Side-chain swaps in a minibinder against a DUF4864 protein

An arginine with acidic neighbours marks the binding site on this DUF4864 domain-containing protein from Hyphomicrobiales, a surface formed by strands and adjoining helices. All structures and binding changes described here were computed, and none was measured in the laboratory.

Target sequence: MEPPLPISLEQALYLIRSTLLTLNDANRSGNYTVLHDLAAPDFQAQNSAADLGENFSDLRRRNFDLYGAALLAPQFTETPALDQNGLLRLVGYFPTKPQQIKFDLVFQVVGGQWRLIAIAVATPEAAQTAAQ

Starting binder sequence: SPDRYTEDTDDYILYVKRFKMSSGEEAYRVVVRDKSGSGAYVSLFILEKDFEKEYKRYLDFILERL

The predicted pose of the binder on its target:
Amino acid sequence: MEPPLPISLEQALYLIRSTLLTLNDANRSGNYTVLHDLAAPDFQAQNSAADLGENFSDLRRRNFDLYGAALLAPQFTETPALDQNGLLRLVGYFPTKPQQIKFDLVFQVVGGQWRLIAIAVATPEAAQTAAQ
Amino acid sequence: SPDRYTEDTDDYILYVKRFKMSSGEEAYRVVVRDKSGSGAYVSLFILEKDFEKEYKRYLDFILERL
């Protein structure tokens, strides 16, 4: 029996926005403790707050603002779903210009809460999605 | 797949390390740090059986090769 998706679209959007804005605040301040502490224990064990700062140093150096994660609707490129291991994967982008905010986020249930266990963020040039 | 793999190019630094999750499952931590402005990636979860598929996917995600 395959479990249904255990969260609403609204909850998925909250997880996406909360994670990316936490990263944005960390990039702006140089303090990655909040991003670290919101994550799942296995993520915390493999990534210190200092490790996170080093991993995202390019975004920080460029002063890349993830503001679109607060203001725009994301476009999912994969339907939100649980994987075969019960992890929630959220994949898509925010259609900002000239560079979009592409995300691939994975969450694990820990103590009844979805906690970050993987994060990928990229800033590709905007897709061929024209505003008319 | 190797226990540890590092690739340092003009465009990115890639670091892969095998570890055991608290569940007992074998997984790979993948970190890509972009030298060209694509962004950084940190992952704790690519199961050993899925590594070849997911590794390429995450590398393409960062380098926009999809």

The 66-residue binder met the target mainly through its strands and its helix. Each trial made swaps in the best binder so far, the incumbent, and was compared with it. Swaps were carried forward only where stated.

In trial 1, V31L with Y58E was predicted to be neutral for binding. Leu31, on binder strand 3, rested more fully against target Asn55. On the helix, Glu58 replaced a hydrogen bond to target Arg89 with a salt bridge but lay near target Asp104, so attraction and repulsion may have cancelled.

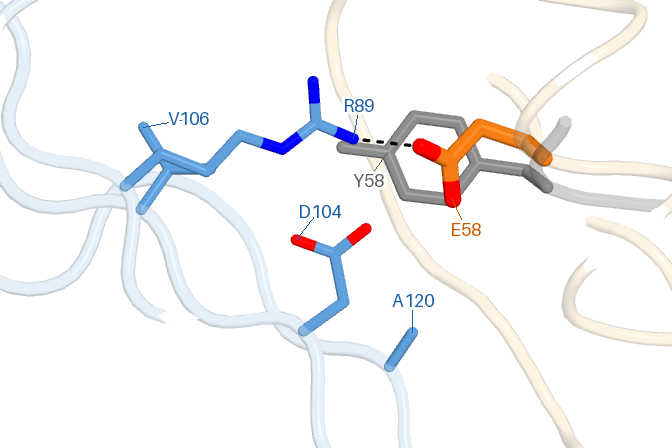
Y58E, with the old side chain gray, the new one orange, and target Arg89, Asp104, Val106 and Ala120 blue. Throughout, dashed lines are the polar contacts of just the one model drawn; some don't hold up in repeat predictions, and the text doesn't count them.

In trial 2, predicted binding after Y41V and L44A was far better, and both strand 4 swaps were kept. Tyr41 had lain against target Ile119 and Ala120, whereas valine met target Asn55 and Phe56 and formed a backbone hydrogen bond with Val121. Position 44 exchanged target Phe43, Gln46 and Ile117 for Ala118. Smaller side chains probably let the two proteins' strands pair, although neither swap was tested alone.

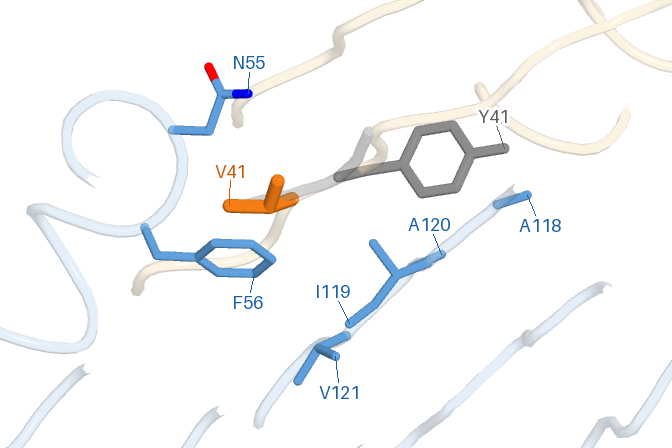
Y41V with target Asn55, Phe56, Ile119, Ala120 and Val121.

In trial 3, F19L with A40K gave a looser binder in the prediction. Position 19, on strand 2, still touched target Gln46, and loop position 40 still touched target Ala122. The contacts did not explain the loss.

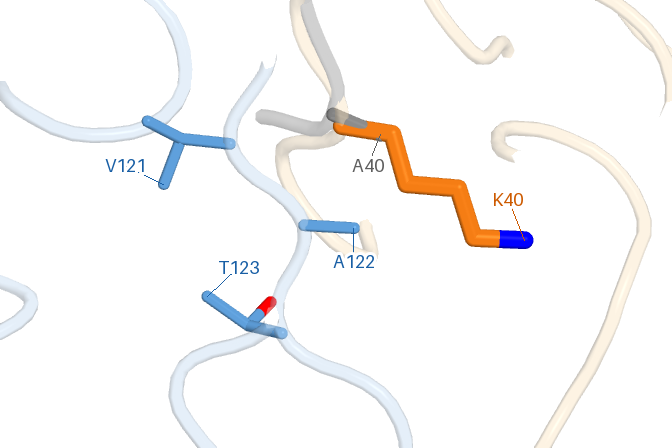
A40K with target Val121, Ala122 and Thr123.

In trial 4, given D50T, modelled binding stayed level. Asp50 on the binder helix had hydrogen-bonded to target Asn85, while threonine only grazed target Gln84, suggesting that the bond contributed little.

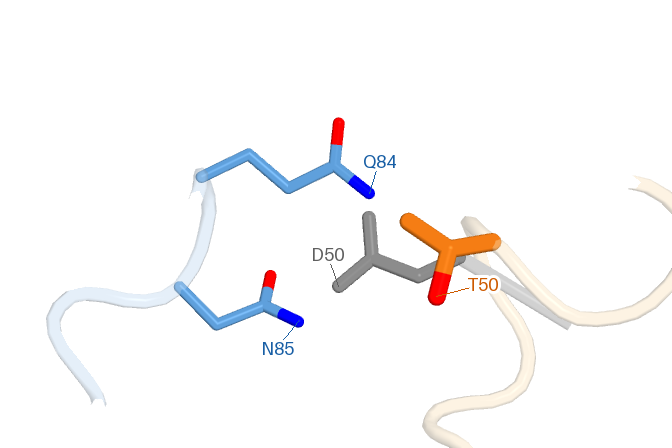
D50T with target Gln84 and Asn85.

In trial 5, the computed effect of G37K was unfavorable. The loop glycine had brushed target Asp58 and Arg62, and lysine made a backbone hydrogen bond to Arg62. The salt bridge from binder Arg33 to target Asp58 disappeared, as did the bond from binder Lys17 to target Gln46. Positive charge near Arg62 may have been unwelcome.

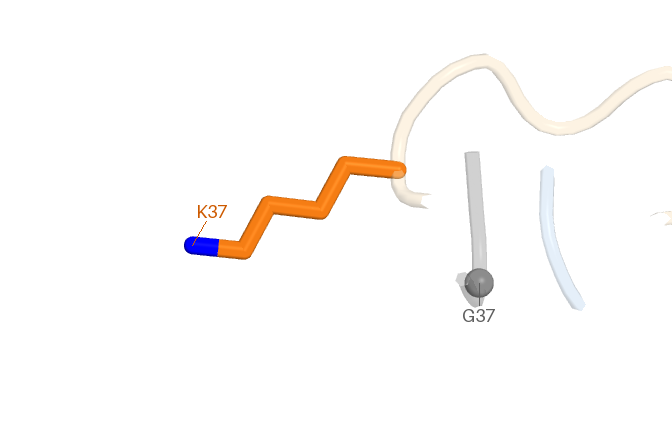
G37K, with the old binder laid onto the new pose.

In trial 6, F45V improved predicted binding and joined the incumbent. This strand 4 position kept its backbone pairing with target Ile117, while its side-chain contacts shifted from target Asp42 and Phe43 to Phe43 and Ile117. Binder Ser43 also reached target Phe43 and Asn55. Removing the ring plausibly let the strand settle more closely.

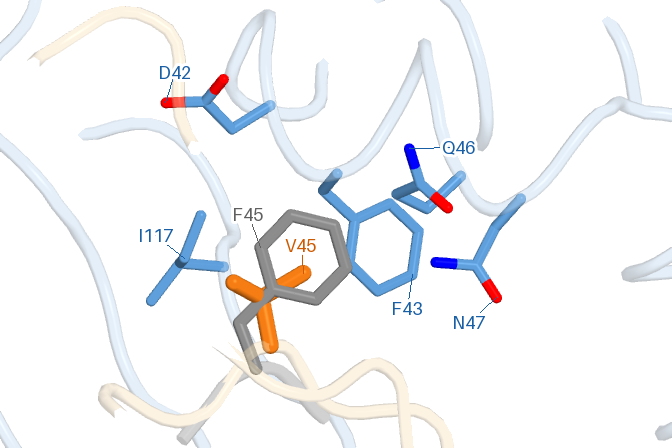
F45V with target Asp42, Phe43 and Ile117.

In trial 7, S38N with R57H was evaluated as neutral for predicted binding. Loop residue Asn38 kept a backbone hydrogen bond to target Thr123 and added one to Arg62. On the helix, His57 hydrogen-bonded to target Arg89 and Asp104, replacing salt bridges to Glu78 and Asp104. Relief of repulsion from Arg89 may have offset the lost bridges.

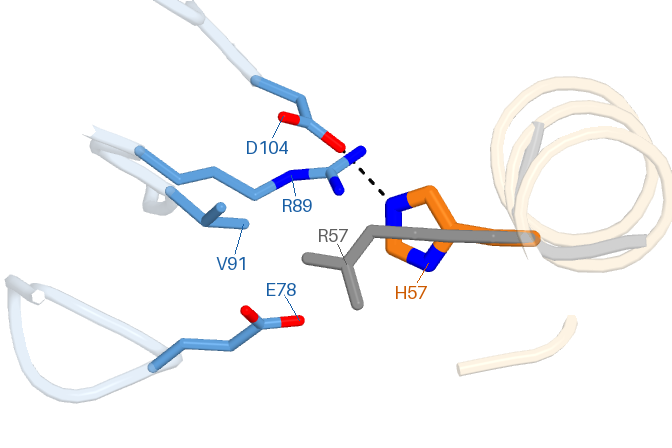
R57H with target Glu78, Arg89, Val91 and Asp104.

In trial 8, modelled binding after A44F and E64I was far worse than the incumbent's. Phe44 still contacted target Ala118, while Ile64 on the helix traded a salt bridge with target Lys102 for a backbone hydrogen bond. A bulky ring may have crowded the paired strands, but the lost charge could also have contributed.

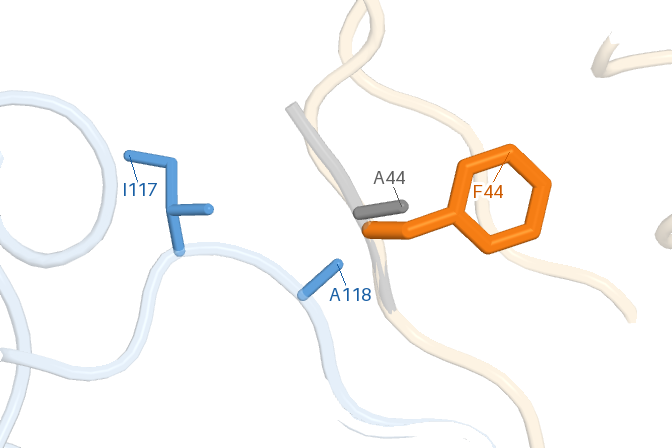
A44F with target Ile117 and Ala118.

In trial 9, R29A with E54M was predicted to make the binder neither tighter nor looser. Ala29, on strand 3, still touched target Gln46 but lost arginine's polar links to Gln46, Asn47 and Asp51. Met54 on the helix gave up the salt bridge to target Arg89. These polar contacts appeared dispensable, perhaps because water competes for them.

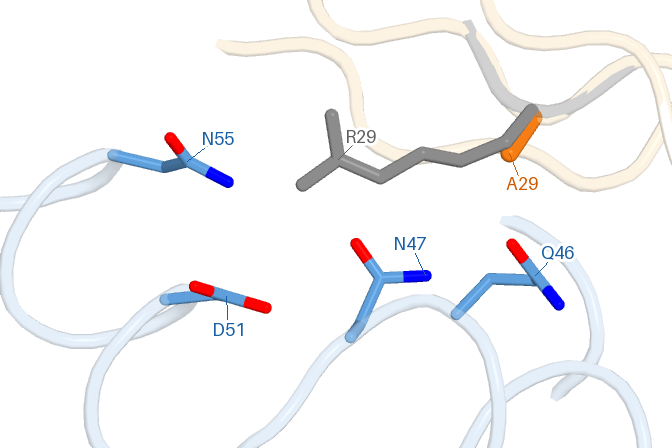
R29A with target Gln46, Asn47, Asp51 and Asn55.

In trial 10, given V31Q and G37E, computed binding held steady. Gln31 hydrogen-bonded to target Asn47 instead of resting on Asn55, and Glu37 made a backbone hydrogen bond to target Gln99. In this pairing, the loop did not seem to need glycine.

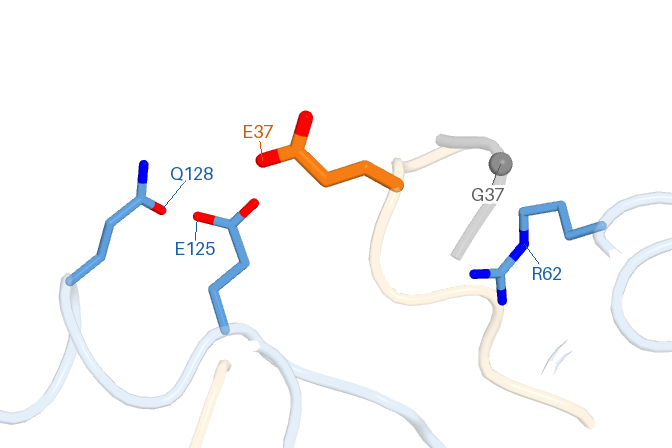
G37E with target Arg62, Glu125 and Gln128.

In trial 11, the predicted effect of V45R with R57M was null. Arg45 lost target Phe43 but kept both packing and backbone pairing with Ile117, so a flexible side chain may fit where a rigid ring fitted less well. Met57 stayed against target Arg89 without the former salt bridges.

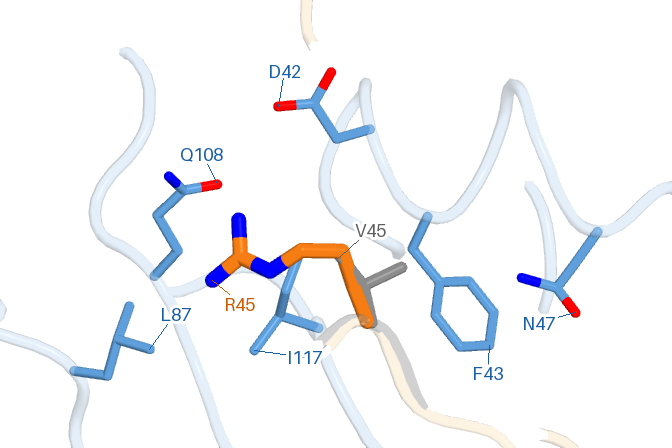
V45R with target Asp42, Phe43, Gln108 and Ile117.

In trial 12, R33K had no apparent effect on modelled binding. The strand 3 arginine had hydrogen-bonded to target Ser57 and formed a salt bridge with Asp58. Lysine instead reached the backbone of target Glu54 and lay against Asn55, seemingly an even exchange.

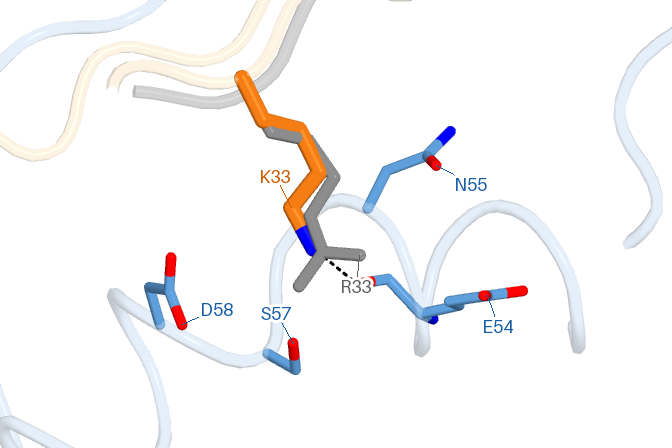
R33K with target Glu54, Asn55, Ser57 and Asp58.

In trial 13, the prediction for R29K with E64D was neutral. Both swaps preserved charge, and the salt bridges survived, from Lys29 to target Asp51 and from Asp64 to target Lys102. Lysine lacked arginine's hydrogen bond to target Asn47.

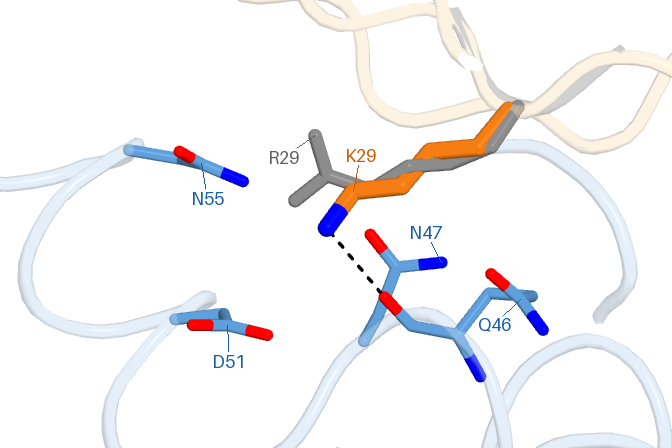
R29K with target Gln46, Asn47, Asp51 and Asn55.

In trial 14, predicted binding after R29K alone was on par with the incumbent's. Lysine again kept target Gln46 and Asp51 and lost Asn47. This made it unlikely that the preceding pair had concealed opposing effects.

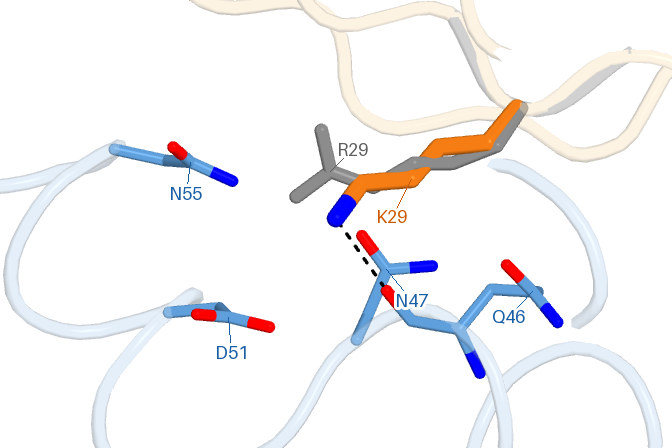
R29K alone, beside target Gln46, Asn47, Asp51 and Asn55.

In trial 15, F19Q with F61E was predicted to loosen binding. Gln19 retained contact with target Gln46. Phe61 on the binder helix had covered target Lys102, Phe103, Asp104, Ala120, Val121 and Ala122, whereas glutamate abandoned that patch and put a negative charge near Asp104. That seemed the likelier cause, though it was not isolated.

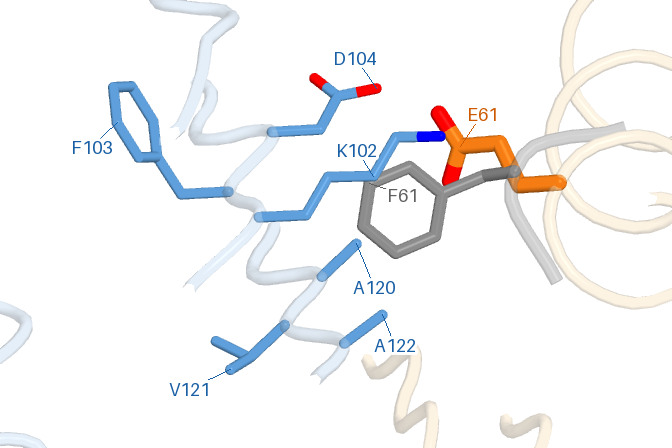
F61E with target Lys102, Phe103, Asp104, Ala120, Val121 and Ala122.

In trial 16, given S43I and Y58A, computed binding rose, and both were carried forward. On strand 4, Ile43 lost serine's hydrogen bond to target Asn55 but nestled among Phe43, Asn55, Phe56 and Ile119, keeping its backbone pairing with Ile119. Ala58 lost tyrosine's contacts with target Arg89 and Ala120 and made no stable replacement. Filling the largely hydrophobic pocket probably helped, although the two swaps were not separated.

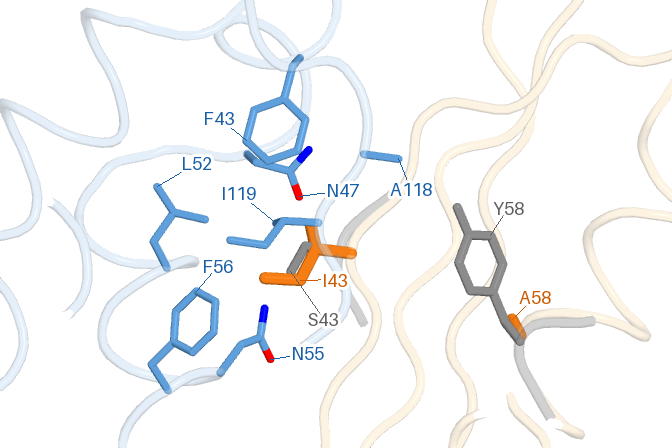
S43I and Y58A, with target Phe43, Asn55, Phe56 and Ile119.

In trial 17, the modelled effect of S22G was null. Glycine removed the loop serine's side-chain hydrogen bond to target Asp42 but kept the backbone one, suggesting that the hydroxyl was unnecessary.

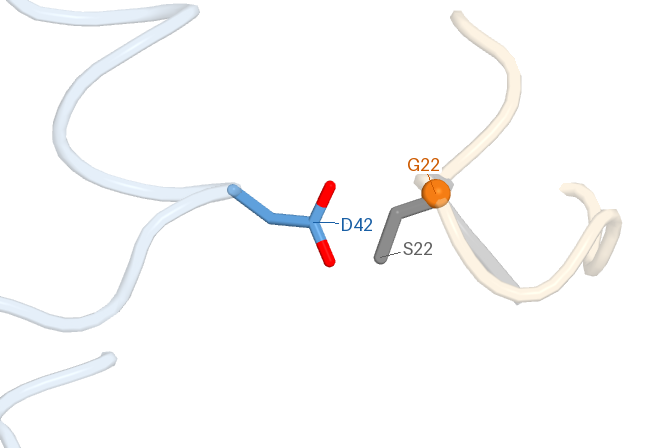
S22G with target Asp42.

In trial 18, R33K, now made in the newer incumbent, left predicted binding about the same. Lysine kept the contacts with target Glu54 and Asn55 and lost those with Ser57 and Asp58, which again appeared expendable.

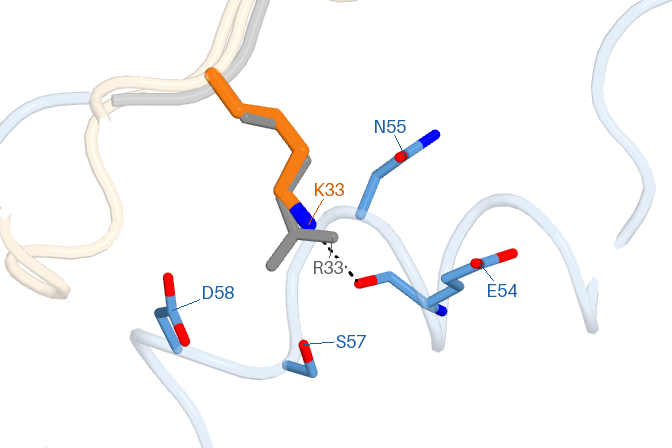
R33K beside target Glu54, Asn55, Ser57 and Asp58.

The best design was that of trial 16, carrying Y41V, S43I, L44A, F45V and Y58A. It was predicted to bind far better than the start, with a confidently modelled interface.

Final binder sequence: SPDRYTEDTDDYILYVKRFKMSSGEEAYRVVVRDKSGSGAVVIAVILEKDFEKEYKRALDFILERL

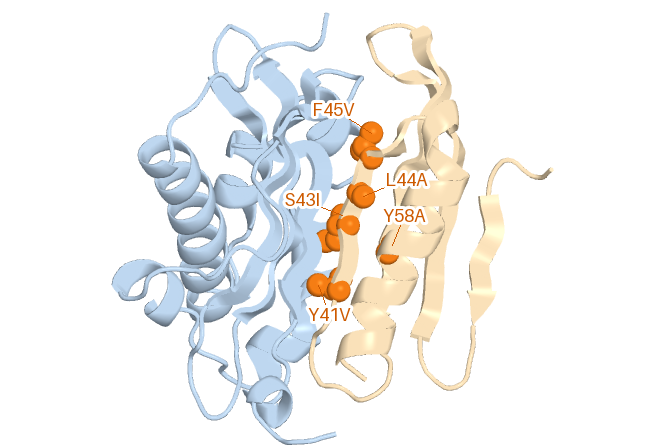
The final complex, with the target pale blue, the binder pale orange and side chains that differ from the start as orange spheres.

Overall, the predictions favored a binder strand paired backbone to backbone with target Ile117, Ile119 and Val121. Its best arrangement had branched aliphatic residues at binder positions 41, 43 and 45, facing the patch around target Phe43 and Phe56, and a small alanine at 44 against target Ala118. Of the retained swaps only F45V was tested alone, and arginine was also tolerated there alongside R57M. On the binder helix, the predictions supported keeping the aromatic Phe61 across the target's strands, while polar side chains at binder positions 22, 29, 33, 50, 54 and 57 were replaceable.

The predictions disfavored phenylalanine at binder position 45 and lysine at 37. With less certainty, because the swaps came in pairs, they also argued against bulky residues at 41 and 44, an acid at 61, and F19L combined with A40K.